Editing a minibinder against a DUF433 protein

The target is a DUF433 domain-containing protein from Chloroflexota.

Target sequence: MLKQFKPSDLVVEVVNGEPYKYYPLGEHVVMAPGVCGGRPTFKYTRLEVEIVLVDLKAGYSIDDVIVDFQRSNLTKEAVQEAIDLAQEAFLTSSKSALPAAV

Starting binder sequence: SLFARLSPDDQRLLRRIAQDVLEELTDQGPPPTEAEFVRAVRKALQQHPDLWRKVENLSFDELRELIFGVFGGRPPDDREDLQ

The predicted pose of the binder on its target:
Amino acid sequence: MLKQFKPSDLVVEVVNGEPYKYYPLGEHVVMAPGVCGGRPTFKYTRLEVEIVLVDLKAGYSIDDVIVDFQRSNLTKEAVQEAIDLAQEAFLTSSKSALPAAV
Amino acid sequence: SLFARLSPDDQRLLRRIAQDVLEELTDQGPPPTEAEFVRAVRKALQQHPDLWRKVENLSFDELRELIFGVFGGRPPDDREDLQ
């Protein structure tokens, strides 16, 4: 299960003279209220993690995705973080799928 | 759906184009209306002749459906904030 954010976890930065508010999932991936419905995006962008994961699921390489989204300054490290977060979320939530924990 | 009928390479190209347009429009000011976004994507598609030829005759509503397929059938910047 991903982190349960509290309102006090909200980070506020000033970007180009305007407030940028977000809940950090990691160094590169955030959930920013008012940006893409608050769904996971790469920090400072409107690029949803889902868009990148769809390309990877379709068989395109990390390098292909980085080239495609150069305008968003997408890096290999950011993509790897998104993959790690998805894996972590799946493994964590799958623990609760079994009946009867010991 | 119109999006699902595109080849995988055309879907990938449309994702790139739609995302580039979204970032460009939001860099210049407040988030665009749906109509502004769809028109901007249509303009950008004209720079990609092979894909443009497949979609140039779509109505506005059909083109909107195609583009929103990139975003799971949702507008690219809906307002579902965290509760």
């Amino acid at each position: 299960m991903l982190k349960q954010f509290k309102p006090s976890d909200l980070v506020v930065e000033v970007v180009n003279g305007e407030p940028y508010k977000y809940y950090p999932l990691g160094e590169h991936v955030v959930m920013a209220p008012g940006v893409c419905g608050g769904r996971p995006t790469f920090k400072y962008t409107r690029l949803e993690v889902e868009i990148v994961l769809v390309d990877l699921k379709a068989g395109y390489s990390i390098d292909d995705v980085i080239v495609d989204f150069q305008r968003s300054n997408l890096t290999k490290e950011a993509v790897q973080e998104a993959i790690d977060l998805a894996q972590e979320a799946f493994l964590t939530s799958s623990k609760s799928a079994l009946p009867a924990a010991v | 759906s119109l999006f699902a009928r595109l080849s995988p390479d055309d879907q990938r190209l449309l994702r790139r184009i739609a995302q580039d347009v979204l970032e460009e429009l939001t860099d210049q000011g407040p988030p665009p209306t749906e109509a502004e976004f769809v028109r901007a994507v249509r303009k950008a598609l004209q720079q990609h002749p092979d894909l443009w030829r497949k979609v140039e005759n779509l109505s506005f509503d059909e083109l909107r459906e195609l583009i929103f397929g990139v975003f799971g059938g949702r507008p690219p910047d809906d307002r579902e904030d965290l509760q």

All structures and binding effects described here are predicted by computation, and none is measured in the laboratory.

The first step is F60D, in helix 4 of the binder, where the phenylalanine makes no consistent contact with the target. The edit is predicted to be beneficial, and this variant becomes the parent, the best design so far and the basis for further edits. The aspartate does not engage the target either, but binder R12 gains a hydrogen bond to the backbone of target D64 and packs against target D68. Any benefit is probably indirect, since no contact at the edited position explains it.

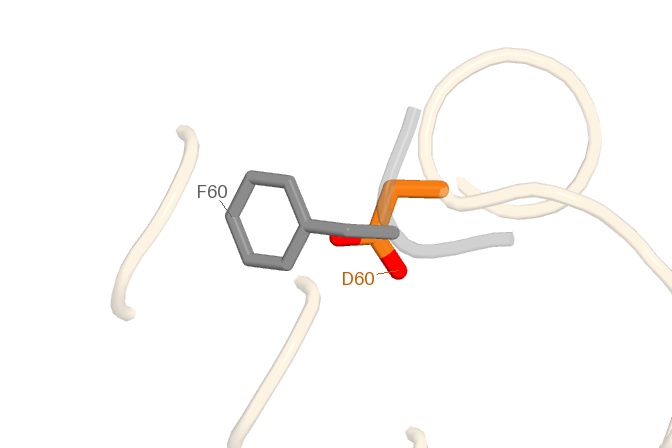
Binder edit F60D, with the old side chain in gray and the new one in orange; target residues, blue in close-ups, are too distant to appear here. Here and below, any dashes link polar atoms that lie close in one sampled model; some don't hold up in repeat predictions, and the text doesn't count them.

Next comes R12M, in helix 1. The parent's arginine lies against target Y60, D64 and D68, forms salt bridges with both aspartates and hydrogen-bonds to the D64 backbone. Predicted affinity falls sharply, and the parent stays. The calculation cannot place the variant on the target with confidence. Methionine is long and flexible like arginine but has no charge or side-chain hydrogen-bond donor, which suggests that packing alone is insufficient at this acidic patch.

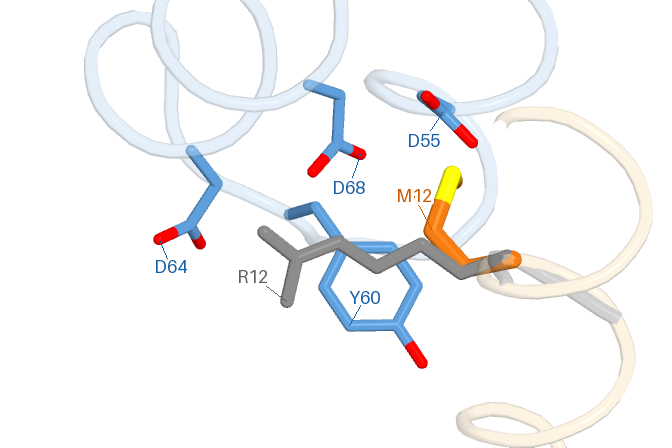
R12M, overlaid on the parent's pose, with target D55, Y60, D64 and D68.

The third step combines R15E and D81F. Binder R15, in helix 1, rests against target V54 and D55 and forms a salt bridge with the latter, while D81, in the binder's C-terminal loop, only grazes target G34 and G37. The pair is strongly disfavored by the calculation and is dropped. No reliable bound arrangement emerges. Placing a negative charge beside target D55 is the likelier cause, although this step cannot separate the edits.

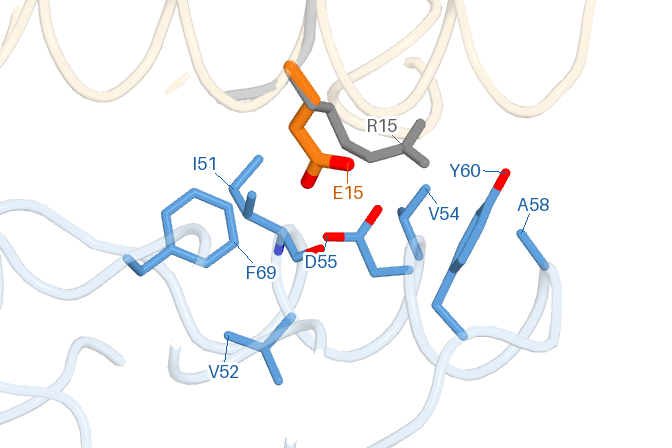
R15E, superimposed on the parent's pose, with nearby target residues including V54, D55 and Y60.

D9F replaces a helix 1 aspartate that hydrogen-bonds to target Y60 through both its backbone and its side chain. The modelled interface deteriorates, so the parent is kept. The phenylalanine only brushes Y60, and binder R12 loses its hydrogen bond and salt bridge to target D64 and its packing on target D68. New links from binder E23 to the target L47 backbone and from binder R74 to target E48 apparently do not compensate. A small hydrogen-bonding residue may seat this end of the helix better than an aromatic ring.

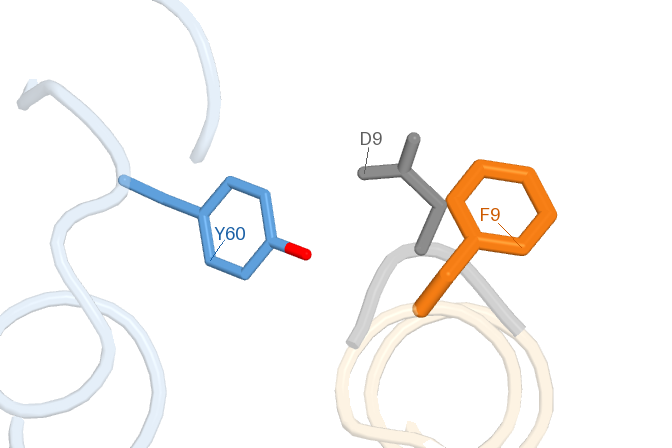
D9F beside target Y60.

R12H changes the binder arginine that spans target Y60, D64 and D68. The edit is predicted to be strongly deleterious and is not carried forward. Histidine still packs against Y60 and hydrogen-bonds to D68, but the salt bridges disappear, as do the backbone hydrogen bonds from binder P8 and D9 to Y60. Binder E23 gains a bond to the target L47 backbone. Being shorter and mostly uncharged at neutral pH, histidine probably cannot hold both aspartates as arginine does.

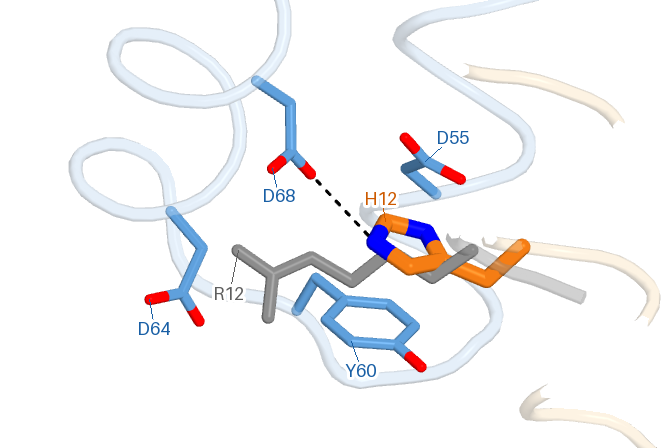
R12H among target D55, Y60, D64 and D68.

R74K alters a binder loop arginine that, in this parent, makes only glancing contact with target E50. The edit is predicted to be neutral, and the parent stands. The lysine sits near the like-charged target R39. Binder R12 loses its hydrogen bond to the target D64 backbone and its packing on target D68, and binder D27 loses a salt bridge to target R71. Those contacts seem to count for little, and keeping the positive charge may be enough at this lightly engaged position.

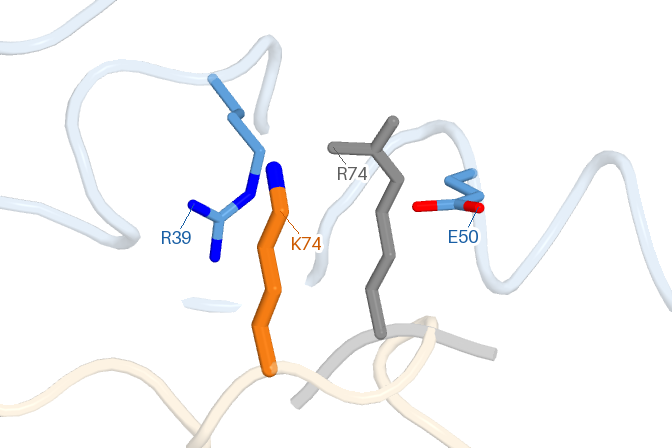
R74K with target R39 and E50.

The seventh step makes two edits in the same loop, R79F and L82P. Binder R79 lies close to the positive charge of target R39, and L82 has no lasting contact with the target. Predicted affinity rises, and both edits pass into the new parent. Neither new residue touches the target consistently, but the backbone of binder P75 now hydrogen-bonds to target R39, binder R74 pairs with target E48, and binder E23 bonds to the target L47 backbone. Binder R12 gives up the same contacts as in the preceding step. Removing a repulsive charge may let the loop settle, and proline may restrict its motion, but neither edit can be credited alone.

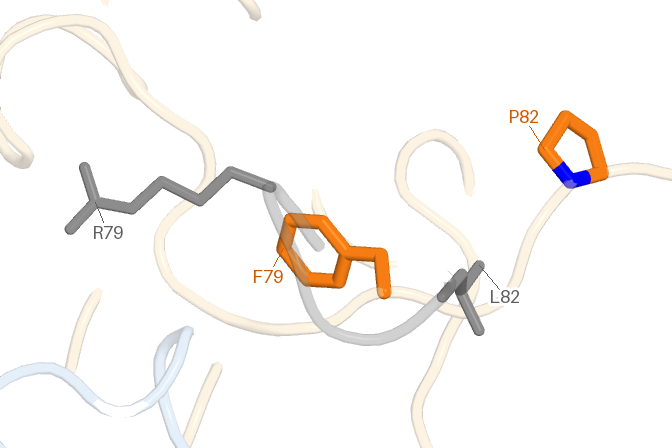
R79F and L82P, with the old binder overlaid on the new pose and no target residue near enough to draw.

R12N and T26K are then made together in helix 1. Binder R12 packs against target Y60 and D64 and pairs with D68, while binder T26 touches and hydrogen-bonds to target R46. The calculation strongly disfavors the combination, leaving the parent in place. The variant has no dependable position on the target. Asparagine removes a positive charge from an acidic patch, and lysine adds one beside an arginine, so either or both could be responsible.

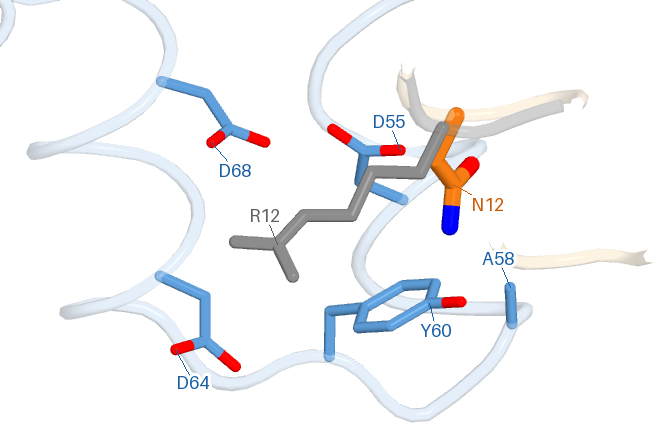
R12N, laid over the parent's pose, with target D55, A58, Y60, D64 and D68.

The ninth step pairs R16M with D78L. In helix 1, binder R16 leans on target D68. In the loop, binder D78 packs against target G34 and hydrogen-bonds to the backbone of target G37. Predicted affinity falls, and neither edit is kept. Methionine preserves the packing on D68, but leucine makes no stable contact. Binder T26 and D77 lose, respectively, a hydrogen bond and packing with target R46, and binder P75 loses its bond to target R39, although binder D20 gains a salt bridge to target R71. This pattern suggests a loosened loop, without ruling out a cost from R16M.

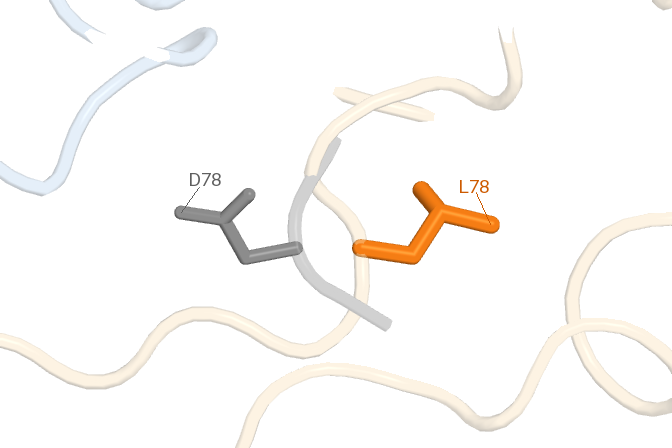
D78L, with the old binder superimposed on the new pose and no target residue within drawing range.

R12A trims the binder side chain that contacts target Y60, D64 and D68 to a methyl group. The edit is predicted to be highly deleterious, and the parent is retained. No convincing complex is found. Alanine suits helices well, so the likely problem is the loss of arginine's reach and charge rather than damage to the helix.

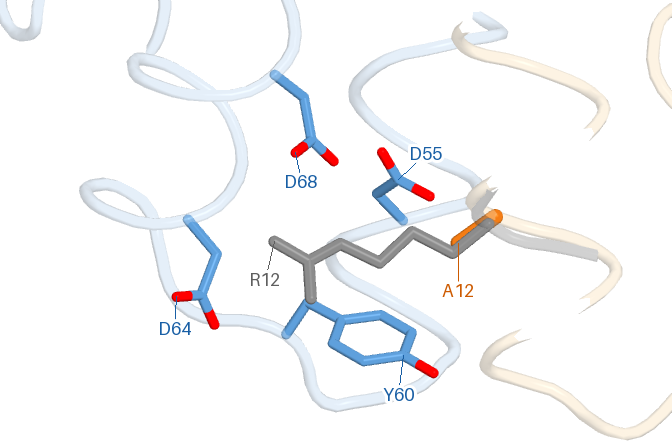
R12A, placed on the parent's pose, with target D55, Y60, D64 and D68.

D78T edits the binder loop aspartate that lies against target G34 and bonds to the G37 backbone. The modelled interface deteriorates, and the edit is set aside. Threonine keeps the hydrogen bond but not the packing, and binder E23 loses its packing on target R46 and its bonds to the backbone of target R46 and L47. Together with the leucine variant, this suggests that the site prefers a carboxylate, a good partner for backbone NH groups. Why the distant E23 responds is unclear.

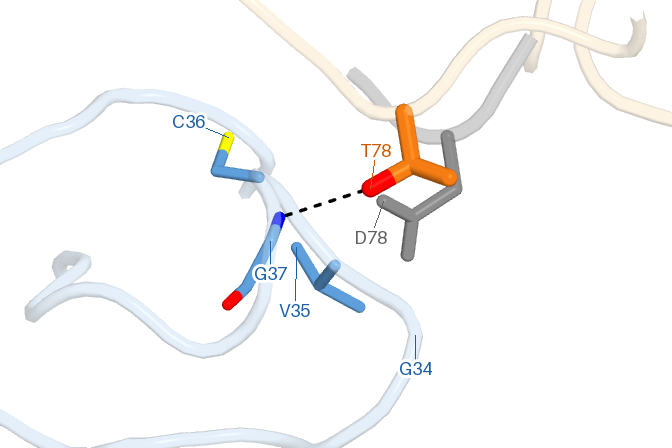
D78T beside target G34, V35, C36 and G37.

R15E is now made alone, reversing the charge of the binder residue that packs against target V54 and forms a salt bridge with target D55. Predicted affinity falls steeply, and the parent is unchanged. Again the binder cannot be placed reliably. The charge reversal is thus damaging in the calculation even without D81F, most plausibly because attraction to D55 turns into repulsion.

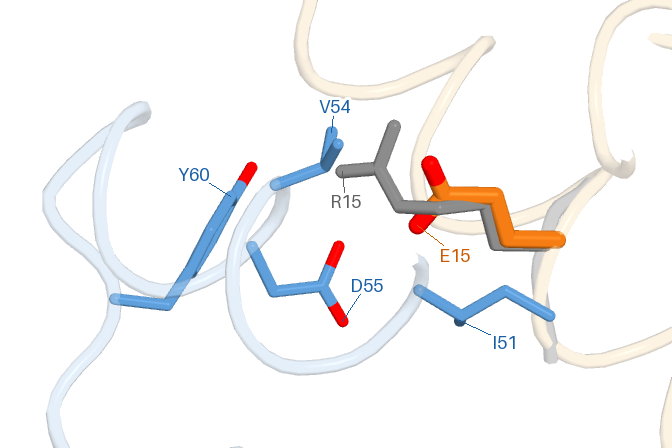
R15E with target I51, V54, D55 and Y60.

F71Y adds a hydroxyl to the ring in binder helix 4 that rests on target I51. The edit is favored by the calculation and gives the new parent. Tyrosine keeps the I51 contact. Elsewhere, binder L22 now packs against target R46 and binder E23 against target T45, while binder R74 loses its salt bridge to target E48. The hydroxyl shows no hydrogen bond to the target, so the cause is uncertain. It may suit the polar surroundings or slightly shift how the binder sits.

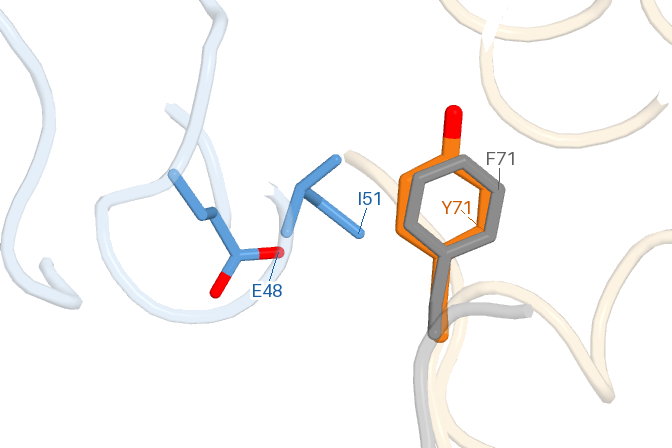
F71Y near target E48 and I51.

E23D shortens a helix 1 side chain by one methylene group. The parent's glutamate packs against target T45, R46 and R71 and hydrogen-bonds to target S72 and to the backbone of R46 and L47. The edit is predicted to be deleterious and is discarded. Aspartate retains only the packing on target R71, and binder L22 loses contact with target R46. Since the charge is the same, reach is the likely explanation: the shorter side chain seems unable to bring its carboxylate to the hydrogen-bond donors.

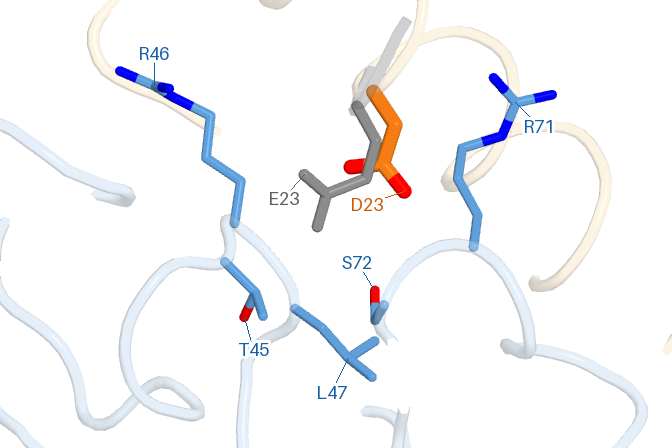
E23D among target T45, R46, L47, R71 and S72.

The next step joins E23I with Y71W, changing both the binder glutamate that bonds to target R46, L47 and S72 and the binder tyrosine on target I51. The modelled interface deteriorates greatly, and the parent remains. Tryptophan still packs against I51, whereas isoleucine merely skims target R71 and S72. Binder R74 loses its packing on target R39, and binder D77 loses its bond to the target C36 backbone and its packing on R46, though binder R12 regains a bond to the target D64 backbone. Losing the glutamate's hydrogen bonds probably contributes, but the larger ring could also disturb the loop that follows it.

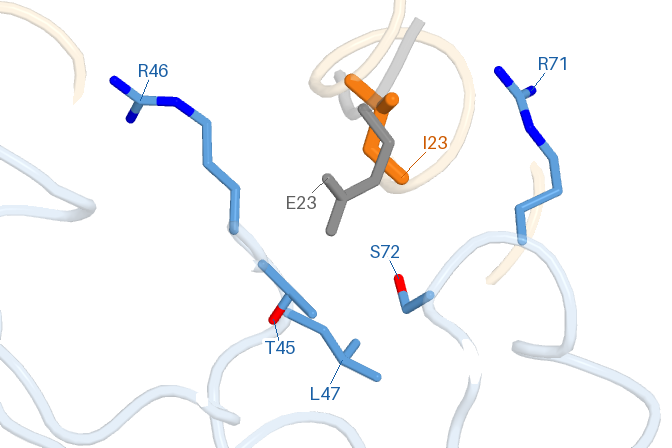
E23I with target T45, R46, L47, R71 and S72.

D77F replaces a binder loop aspartate that packs against target C36 and R46, hydrogen-bonds to the C36 backbone and forms a salt bridge with R46. Predicted affinity falls, so the aspartate stays. Phenylalanine touches those residues only lightly, and neighboring binder D78 loses its packing on target G34 and its bonds to the backbone of target V35 and G37. Binder P82 picks up contact with G34. The ring cannot supply the polar interactions, which probably also help to position D78.

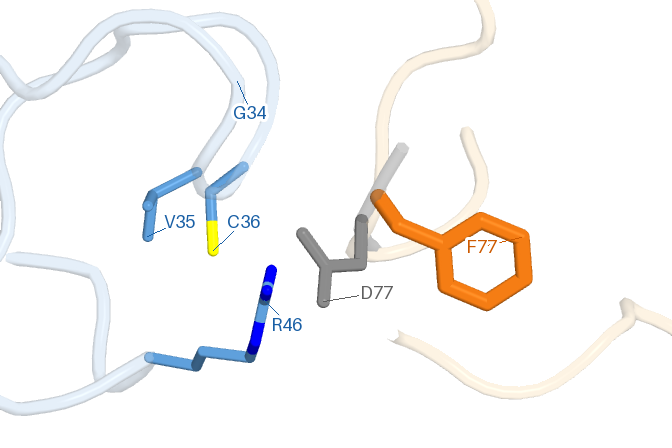
D77F beside target G34, V35, C36 and R46.

R12N is then made by itself, at the binder arginine that packs against target Y60 and D64 and forms salt bridges with D64 and D68. The edit is strongly disfavored by the calculation and is not adopted. No trustworthy bound pose results, even with T26 intact. As with methionine, histidine and alanine, the replacement lacks the combination of length and positive charge that this patch appears to need.

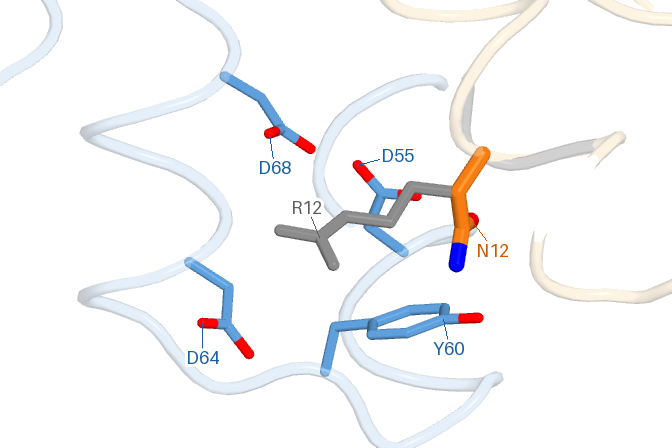
R12N as a single edit, overlaid on the parent's pose, with target D55, Y60, D64 and D68.

The best design overall is the one from the thirteenth step, carrying F60D, F71Y, R79F and L82P. It is predicted to be far better than the starting binder, and its interface is modelled with confidence.

Final binder sequence: SLFARLSPDDQRLLRRIAQDVLEELTDQGPPPTEAEFVRAVRKALQQHPDLWRKVENLSDDELRELIFGVYGGRPPDDFEDPQ

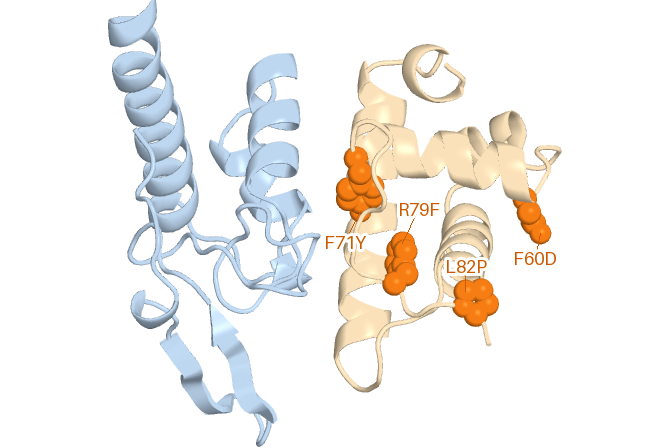
The whole final complex, with the target in pale blue, the binder in pale orange and the side chains that differ from the start as orange spheres.

Against this target, the predictions favor a binder whose first helix presents long, charged side chains. Binder R12 meets target Y60, D64 and D68, and every replacement tried carries a large predicted cost. Binder R15 pairs with target D55, where an acidic replacement is strongly disfavored. Binder position 23 appears to need the full length of glutamate to reach target S72 and the backbone of R46 and L47. Aspartate is preferred to phenylalanine at binder position 9, beside target Y60. Binder Q19 also contacts target R46, L47 and F69, but its importance is untested.

Beyond that helix, the predictions favor tyrosine over phenylalanine at binder position 71, against target I51; tryptophan appears only in a disfavored pair. In the binder loop, they favor aspartates at 77 and 78, which engage the target backbone from G34 to G37 and, through D77, target R46. Lysine is tolerated at binder position 74, and F79 with P82 is favored as a pair, possibly by easing repulsion from target R39. Binder D60 is favored without any steady target contact. The changes to avoid, by these calculations, are shortening or neutralizing the charged anchors, reversing their charge, and putting hydrophobic side chains where the target offers hydrogen bonds.